# Shaping a nanobody against DNA polymerase III subunit delta

The target is the delta subunit of DNA polymerase III from Anaerococcus sp., or possibly one domain of it. The site combines helical surface with loop residues, mixing aromatic and charged side chains.

Target sequence: DEIVTAEDVKDQLNEILNLNIFNLTDALSTKDGKRSIEVYETMRKSGEDLFMIYHMIIRQVRNLIGIKSLGSRGFNDSFMQKALGISPFELRKVKGFARNFSLEELFSLHDTLFDMEVRQKSGSFDMDLEIKILIGKIIK

Starting nanobody: QVQLVESGGGLVQPGGRLRLSCAASGFSGKIPLMQWYRQSPGTERELVAAIAWKDDVRDYGDSVKGRFTISRDNAKTTVYLEMNSLKPEDTATYYCSADPGFRQYWGRGTQVTVSS

The two are predicted to dock like this:
Amino acid sequence: DEIVTAEDVKDQLNEILNLNIFNLTDALSTKDGKRSIEVYETMRKSGEDLFMIYHMIIRQVRNLIGIKSLGSRGFNDSFMQKALGISPFELRKVKGFARNFSLEELFSLHDTLFDMEVRQKSGSFDMDLEIKILIGKIIK
Amino acid sequence: QVQLVESGGGLVQPGGRLRLSCAASGFSGKIPLMQWYRQSPGTERELVAAIAWKDDVRDYGDSVKGRFTISRDNAKTTVYLEMNSLKPEDTATYYCSADPGFRQYWGRGTQVTVSS
């Protein structure tokens, strides 16, 4: 079909936006500081919703925690996919990323992210600044 | 305050049955995974059974497959272990574990002794 509809354009835009989100979480998960900042700034300049970025980061941290915890206990991939609610493709990627983090580090990151949510609800809160600080914490 | 309370342990003859219960409290949100472990003196703690929140997917240790069944109540705060065809080798302290936020918490354990 050579006719391009509004839905076709919307689908292509959503795919590009999803790729940028995964580019960011992948860069964070490999502790690639330069790439992380480049992708984040690109997303900011394109008008990405910062709360969506925050939610994708906490989702990745939760997946990393789950993989690290369940893997150390000998659960198989099928069980882990269902316990975490993720695809086989994502499981394979996150298993690789999990080697870059300790459980204690991940729990600390999760606590930081939860604290950000609480503070965001209580007034003055600069999400852009907080995400940049968080990126610095993750890539260390 | 996260708490796990096991019950249902005791002395039973070989071939017998027991049902263990574990009540979880002090959690907020979903508990994605609940588990039973066991440990005999001088051994490492081993997984007996696990049940995931999503779709109630279950996993079992090889030594108990076909004999033990893990389940949970509708509120998903209590987990059960139905133990059938019990053997002396099943003698151990049985521990309940829960993973809110995938941070693992443990109960105090309940003793199961299988002996003539």
């Amino acid at each position: 079909d050579e006719i391009v509809t509004a839905e076709d354009v919307k689908d292509q835009l959503n795919e590009i936006l999803n790729l940028n989100i995964f580019n960011l979480t992948d860069a964070l998960s490999t502790k690639d500081g330069k790439r992380s900042i480049e992708v984040y700034e690109t997303m900011r300049k394109s008008g990405e919703d910062l709360f969506m970025i925050y939610h994708m980061i906490i989702r990745q941290v939760r997946n990393l925690i789950g993989i690290k915890s369940l893997g150390s206990r000998g659960f198989n991939d099928s069980f882990m996919q269902k316990a975490l609610g993720i695809s086989p493709f994502e499981l394979r990627k996150v298993k690789g990323f999990a080697r870059n983090f300790s459980l204690e580090e991940l729990f600390s990151l999760h606590d930081t992210l939860f604290d950000m949510e609480v503070r965001q609800k209580s007034g003055s809160f600069d999400m852009d600044l907080e995400i940049k600080i968080l990126i610095g914490k993750i890539i260390k | 305050q996260v708490q796990l309370v096991e019950s249902g342990g005791g002395l039973v003859q070989p071939g017998g049955r027991l049902r263990l219960s574990c009540a979880a409290s002090g959690f907020s949100g979903k508990i994605p995974l609940m588990q039973w472990y066991r440990q005999s003196p001088g051994t490492e703690r081993e997984l007996v059974a696990a049940i995931a929140w999503k779709d109630d997917v279950r996993d079992y240790g090889d030594s108990v497959k076909g004999r033990f069944t893990i389940s949970r109540d509708n509120a998903k705060t209590t987990v059960y272990l139905e133990m059938n065809s019990l053997k002396p080798e099943d003698t151990a302290t049985y521990y309940c574990s829960a993973d809110p936020g995938f941070r693992q918490y443990w109960g105090r354990g309940t003793q199961v002794t299988v002996s003539s």

Numbering is sequential along each chain, not by an antibody scheme. All structures and binding effects here are computed, and none is measured.

At the start, binder Leu33, Leu47 and Ala50 rest against target Phe75, while binder Leu33, Ala52, Val57 and Asp59 surround target Phe79. Binder Gln35, Asp99 and Gln104 engage target Arg73. Mutations are always in the nanobody, and each variant is compared with the working design, the best so far.

## CDR2 and CDR3 across the site

V57S+F102R is predicted to diminish binding. In CDR2, Val57 lies against target Phe79 and Lys82, and in CDR3, Phe102 covers target Ile65, Gly66, Leu70 and Leu84. Both replacements are polar, but the variant cannot be placed reliably, so their separate effects are unknown.

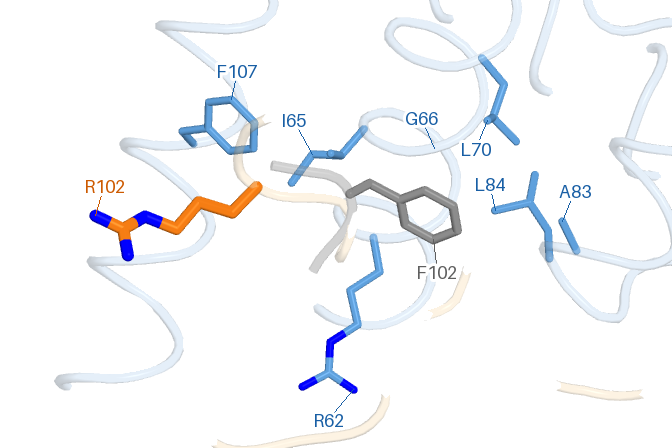
F102R, laid onto the earlier pose near target Ile65, Leu70 and Leu84, with the old side chain gray, the new one orange and target residues blue. Here and below, any dashes link polar atoms that lie close in one sampled model; the text counts only contacts that most of the models share.

The calculation disfavors K54W+Q104Y. Binder Lys54 only grazes target Lys82 and Gly85, while Gln104 leans on target Arg73. Aromatic rings may be too bulky here, though no dependable pose emerges to show it.

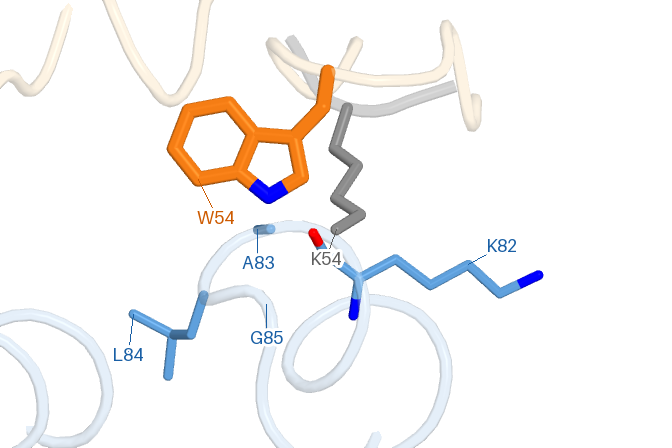
K54W, laid onto the earlier pose beside target Lys82 and Gly85.

A50T+D99P+G101K is predicted to bind more weakly, and its position on the target is uncertain. It enlarges Ala50 against target Phe75 and adds a long side chain at Gly101, near target Ile65 and Phe107. Proline also cannot keep the Asp99 salt bridge to target Arg73, a plausible cost.

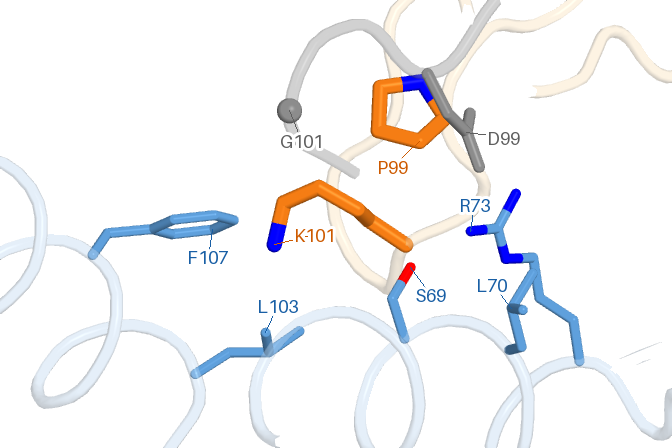
G101K and D99P, laid onto the earlier pose near target Arg73 and Phe107.

D59N+R103P is also disfavored by the calculation. Binder Asp59 lies against target Phe79, and Arg103 against target Phe107. Proline shortens that side chain and constrains CDR3, but without a trustworthy pose the cause stays open. The starting sequence remains the working design.

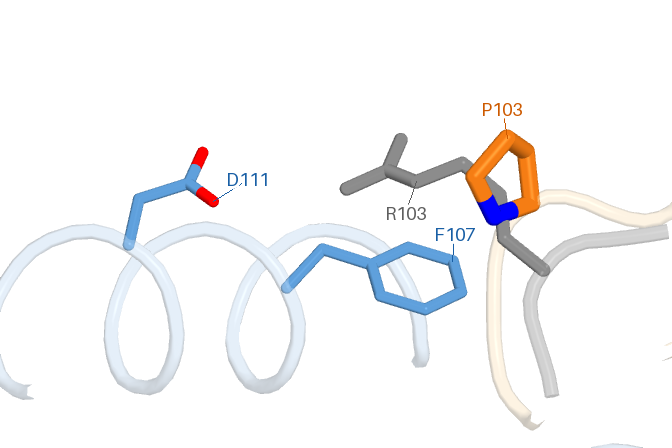
R103P, laid onto the earlier pose near target Phe107 and Asp111.

## Around target Phe79

A52L+W53I+R58T is predicted to boost binding, and becomes the working design. Ala52 touches target Phe79 and Ala83, and leucine keeps both while reaching Lys82. Position 53 has no persistent target contact before or after, and position 58 only brushes Phe79. Fuller nonpolar packing at 52 is the likeliest explanation, although no variant isolates it.

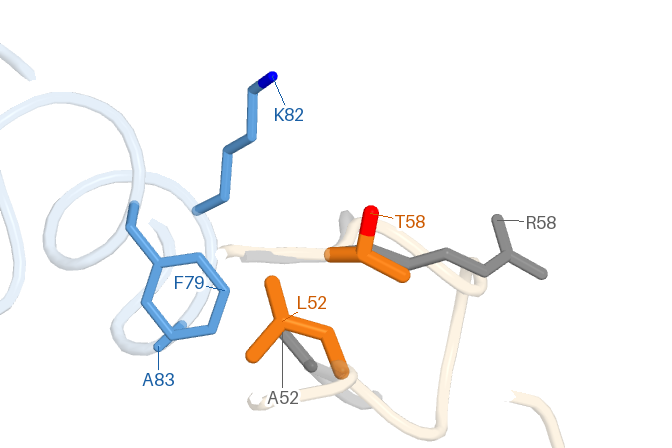
A52L and R58T beside target Phe79, Lys82 and Ala83.

With L33R+T58D, predicted binding falls sharply. Leu33 in CDR1 now nestles among target Leu70, Phe75 and Phe79, whereas Thr58 is peripheral. No reliable pose results, but I suspect that a charge sits poorly in this greasy cluster, especially with target Arg73 nearby.

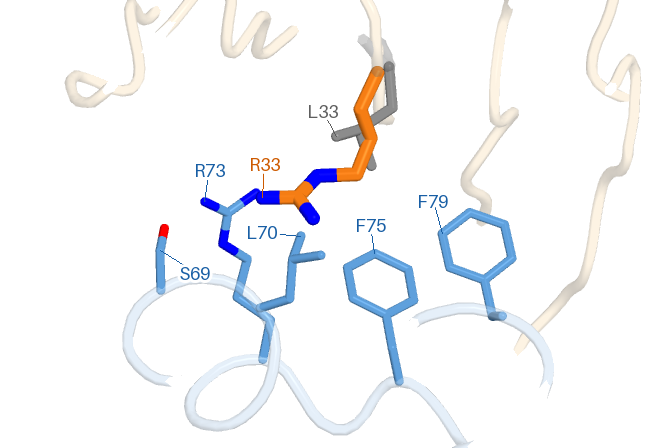
L33R, laid onto the earlier pose among target Leu70, Arg73, Phe75 and Phe79.

P32F+V57S is favored by the calculation and is carried forward. Neither proline nor phenylalanine at 32 holds a steady target contact, and Ser57 merely skims target Phe79 and Lys82, where valine rests on Lys82. The gains lie elsewhere: binder Asp59 now hydrogen-bonds to the side chain and backbone of target Asn76, and Phe102 reaches target Ser69, although Leu33 loses target Leu70. This suggests a small resettling of the interface. Since V57S also appears in the first variant, its effect may depend on the surrounding sequence.

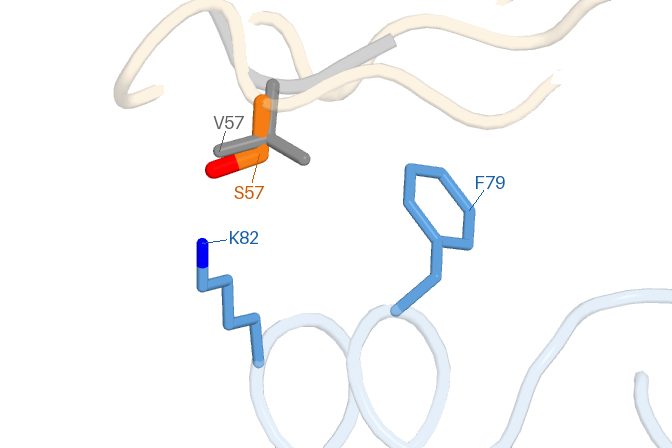
V57S beside target Phe79 and Lys82.

## The tip of CDR3

P100A+F102R is predicted to bind more tightly, and both mutations join the working design. Position 100 stays clear of lasting target contact. Phe102 covers target Ile65, Gly66, Ser69, Leu70 and Leu84, with a backbone hydrogen bond to Ser69. Arg102 leaves that patch to lie against target Phe107, hydrogen-bond to its backbone and form a salt bridge with target Asp111.

Arginine suits this spot, offering a long stem for the ring and a charged tip for the carboxylate. F102R is also part of the disfavored first variant, so perhaps removing the proline, or the intervening mutations, lets the loop deliver it.

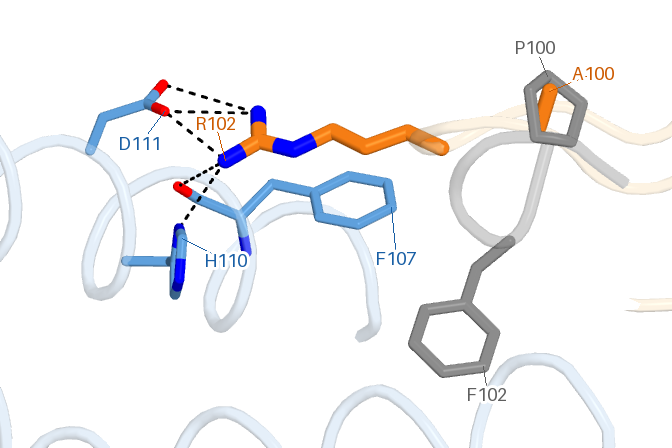
F102R and P100A near target Phe107, His110 and Asp111, with the old binder laid onto the new pose.

## CDR2 against the Phe79 helix

I51G+L52T+S57G is predicted to diminish binding greatly, leaving no credible pose. Threonine is shorter and more polar than Leu52, which spans target Phe79, Lys82 and Ala83. Ile51 and Ser57 hardly touch the target, but glycines there may loosen CDR2.

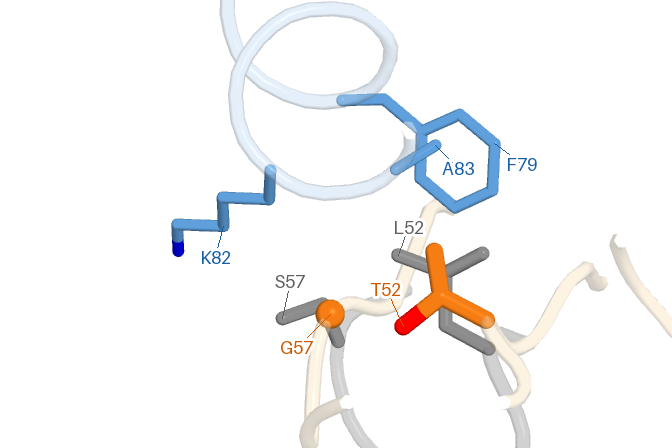
L52T and S57G beside target Phe79, Lys82 and Ala83.

The calculation strongly disfavors I51V+L52E. Valine is a conservative change at a marginal contact, so suspicion falls on the glutamate. It might pair with target Lys82, but it would also put a charge against Phe79 and Ala83. The pose is too uncertain to check this.

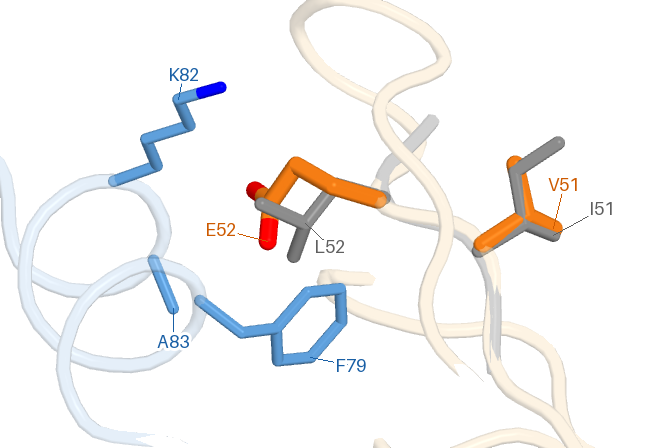
L52E and I51V, laid onto the earlier pose by target Phe79, Lys82 and Ala83.

## Charged and polar contacts, and their neighbors

D99S+R102H is predicted to bind far more weakly. Ser99 keeps a hydrogen bond to target Arg73 in place of the salt bridge, and binder Gln35 loses its own bond to that arginine. His102 gives up target Phe107 and Asp111 and only grazes Ile65. Losing both ion pairs probably accounts for the drop.

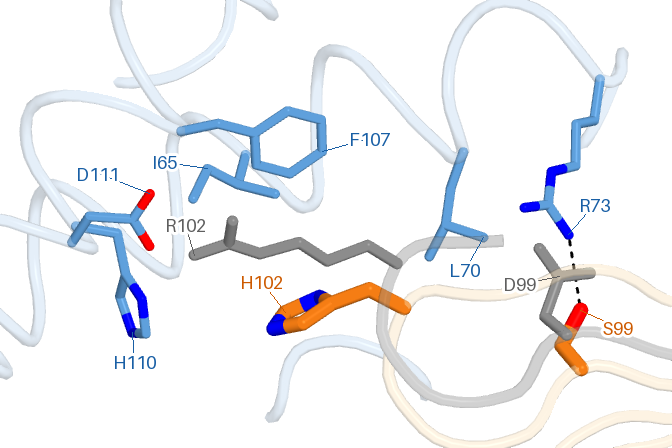
R102H and D99S with target Ile65, Arg73, Phe107 and Asp111.

For L52Y+D59S+D99T, the calculation gives a large loss of binding and no settled pose. Tyrosine may crowd the Leu52 site on target Phe79, serine may fall short of the bonds Asp59 makes to target Asn76, and threonine lacks the charge that pairs with target Arg73. Any of these could be responsible.

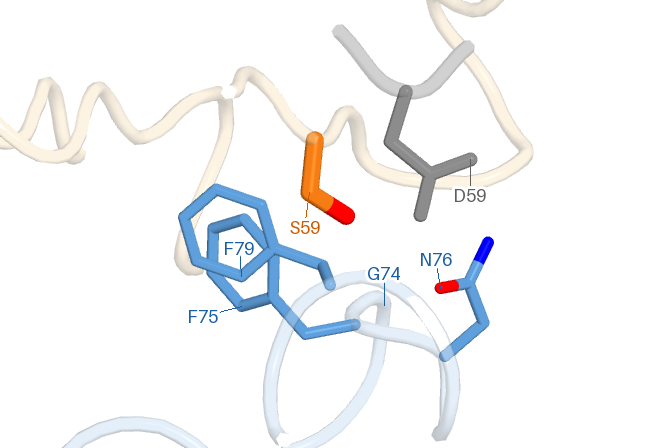
D59S near target Phe75, Asn76 and Phe79.

I51Y+L52R+D55G is heavily disfavored as well, again without a reliable placement. Ile51 and Asp55 only skirt target Phe79 and Lys82, respectively. Arginine at 52 would replace nonpolar packing with a positive charge beside target Lys82, which seems a poor match.

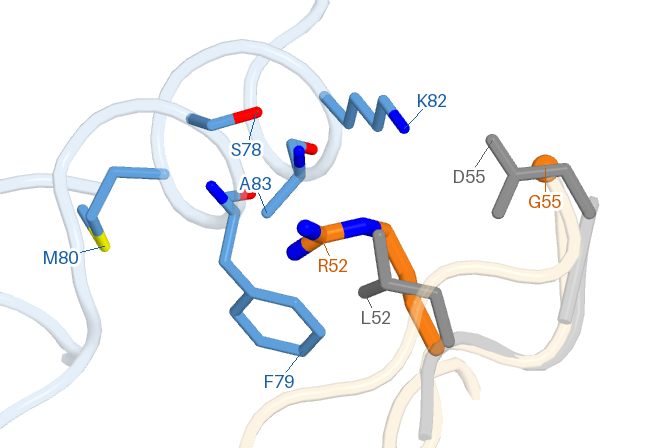
L52R and D55G, laid onto the earlier pose near target Phe79, Lys82 and Ala83.

D59N+R102E is predicted to diminish binding. Asn59 preserves the hydrogen bonds to target Asn76 and lies against Phe75 and Phe79. Glu102 still touches target Phe107 but loses the backbone hydrogen bond and the Asp111 salt bridge, making the charge reversal the more likely cause.

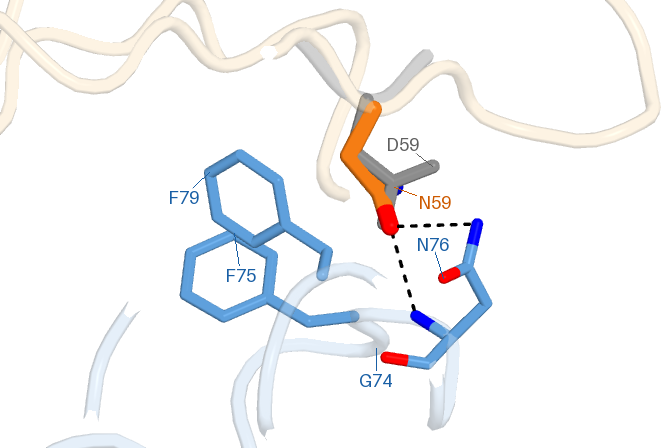
D59N beside target Phe75, Asn76 and Phe79.

S28T+D55S+R102L comes out weaker in predicted binding. Position 28 has no steady target contact either way. Ser55 loses the faint touch of Asp55 on target Lys82, and binder Lys54 loses its hydrogen bond to the Lys82 backbone. Leu102 keeps the packing on target Phe107 without arginine's polar bonds, suggesting that packing alone is not enough there.

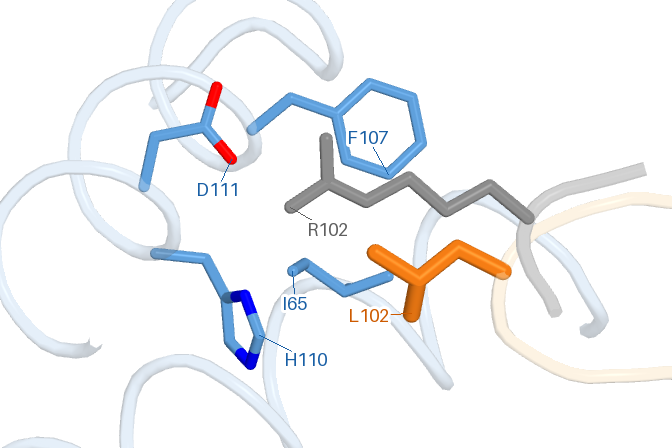
R102L near target Phe107, His110 and Asp111.

T58S+D99S is predicted to weaken binding severely, with no convincing pose. Thr58 scarcely meets target Phe79, so the lost salt bridge between Asp99 and target Arg73 is the stronger suspect. Every variant replacing Asp99 is disfavored, though none changes it alone.

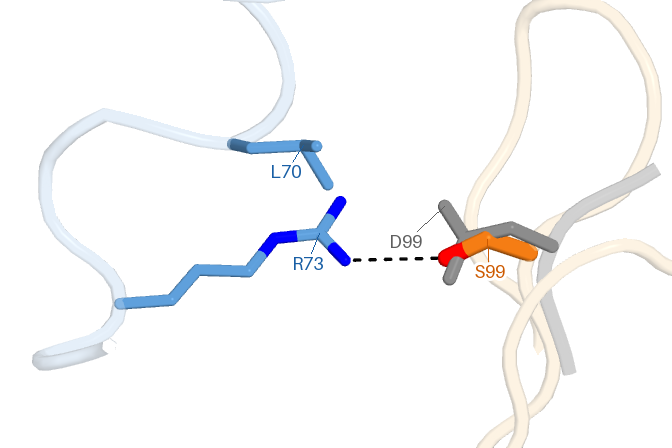
D99S near target Leu70 and Arg73.

## What the target wants

The best design carries P32F+A52L+W53I+V57S+R58T+P100A+F102R. It is predicted to bind far more tightly than the start, with a confidently modelled interface.

Final nanobody: QVQLVESGGGLVQPGGRLRLSCAASGFSGKIFLMQWYRQSPGTERELVAAILIKDDSTDYGDSVKGRFTISRDNAKTTVYLEMNSLKPEDTATYYCSADAGRRQYWGRGTQVTVSS

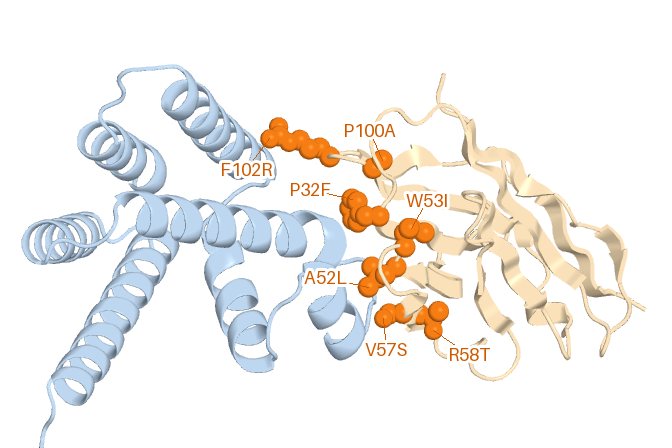
The final complex, with the target pale blue, the binder pale orange and side chains that differ from the start as orange spheres.

The predictions favor a nonpolar center flanked by specific polar contacts. Binder Leu33, Leu47 and Ala50 cover target Phe75, with Leu33 and Ala50 also meeting Phe79, and a medium aliphatic side chain, Leu52, spans target Phe79, Lys82 and Ala83. Target Arg73 calls for an acid at binder position 99, supported by Gln35 and Gln104. Target Asn76 takes hydrogen bonds from binder Asp59, and the target Lys82 backbone takes one from binder Lys54. Target Phe107 and Asp111 are best served by arginine at 102, in a loop with alanine at 100.

The calculations argue against a charge at 33, polar, charged or aromatic replacements for Leu52, a neutral residue at 99, and histidine, glutamate or leucine in place of Arg102. Because all of these are tried alongside other mutations, each preference remains an inference.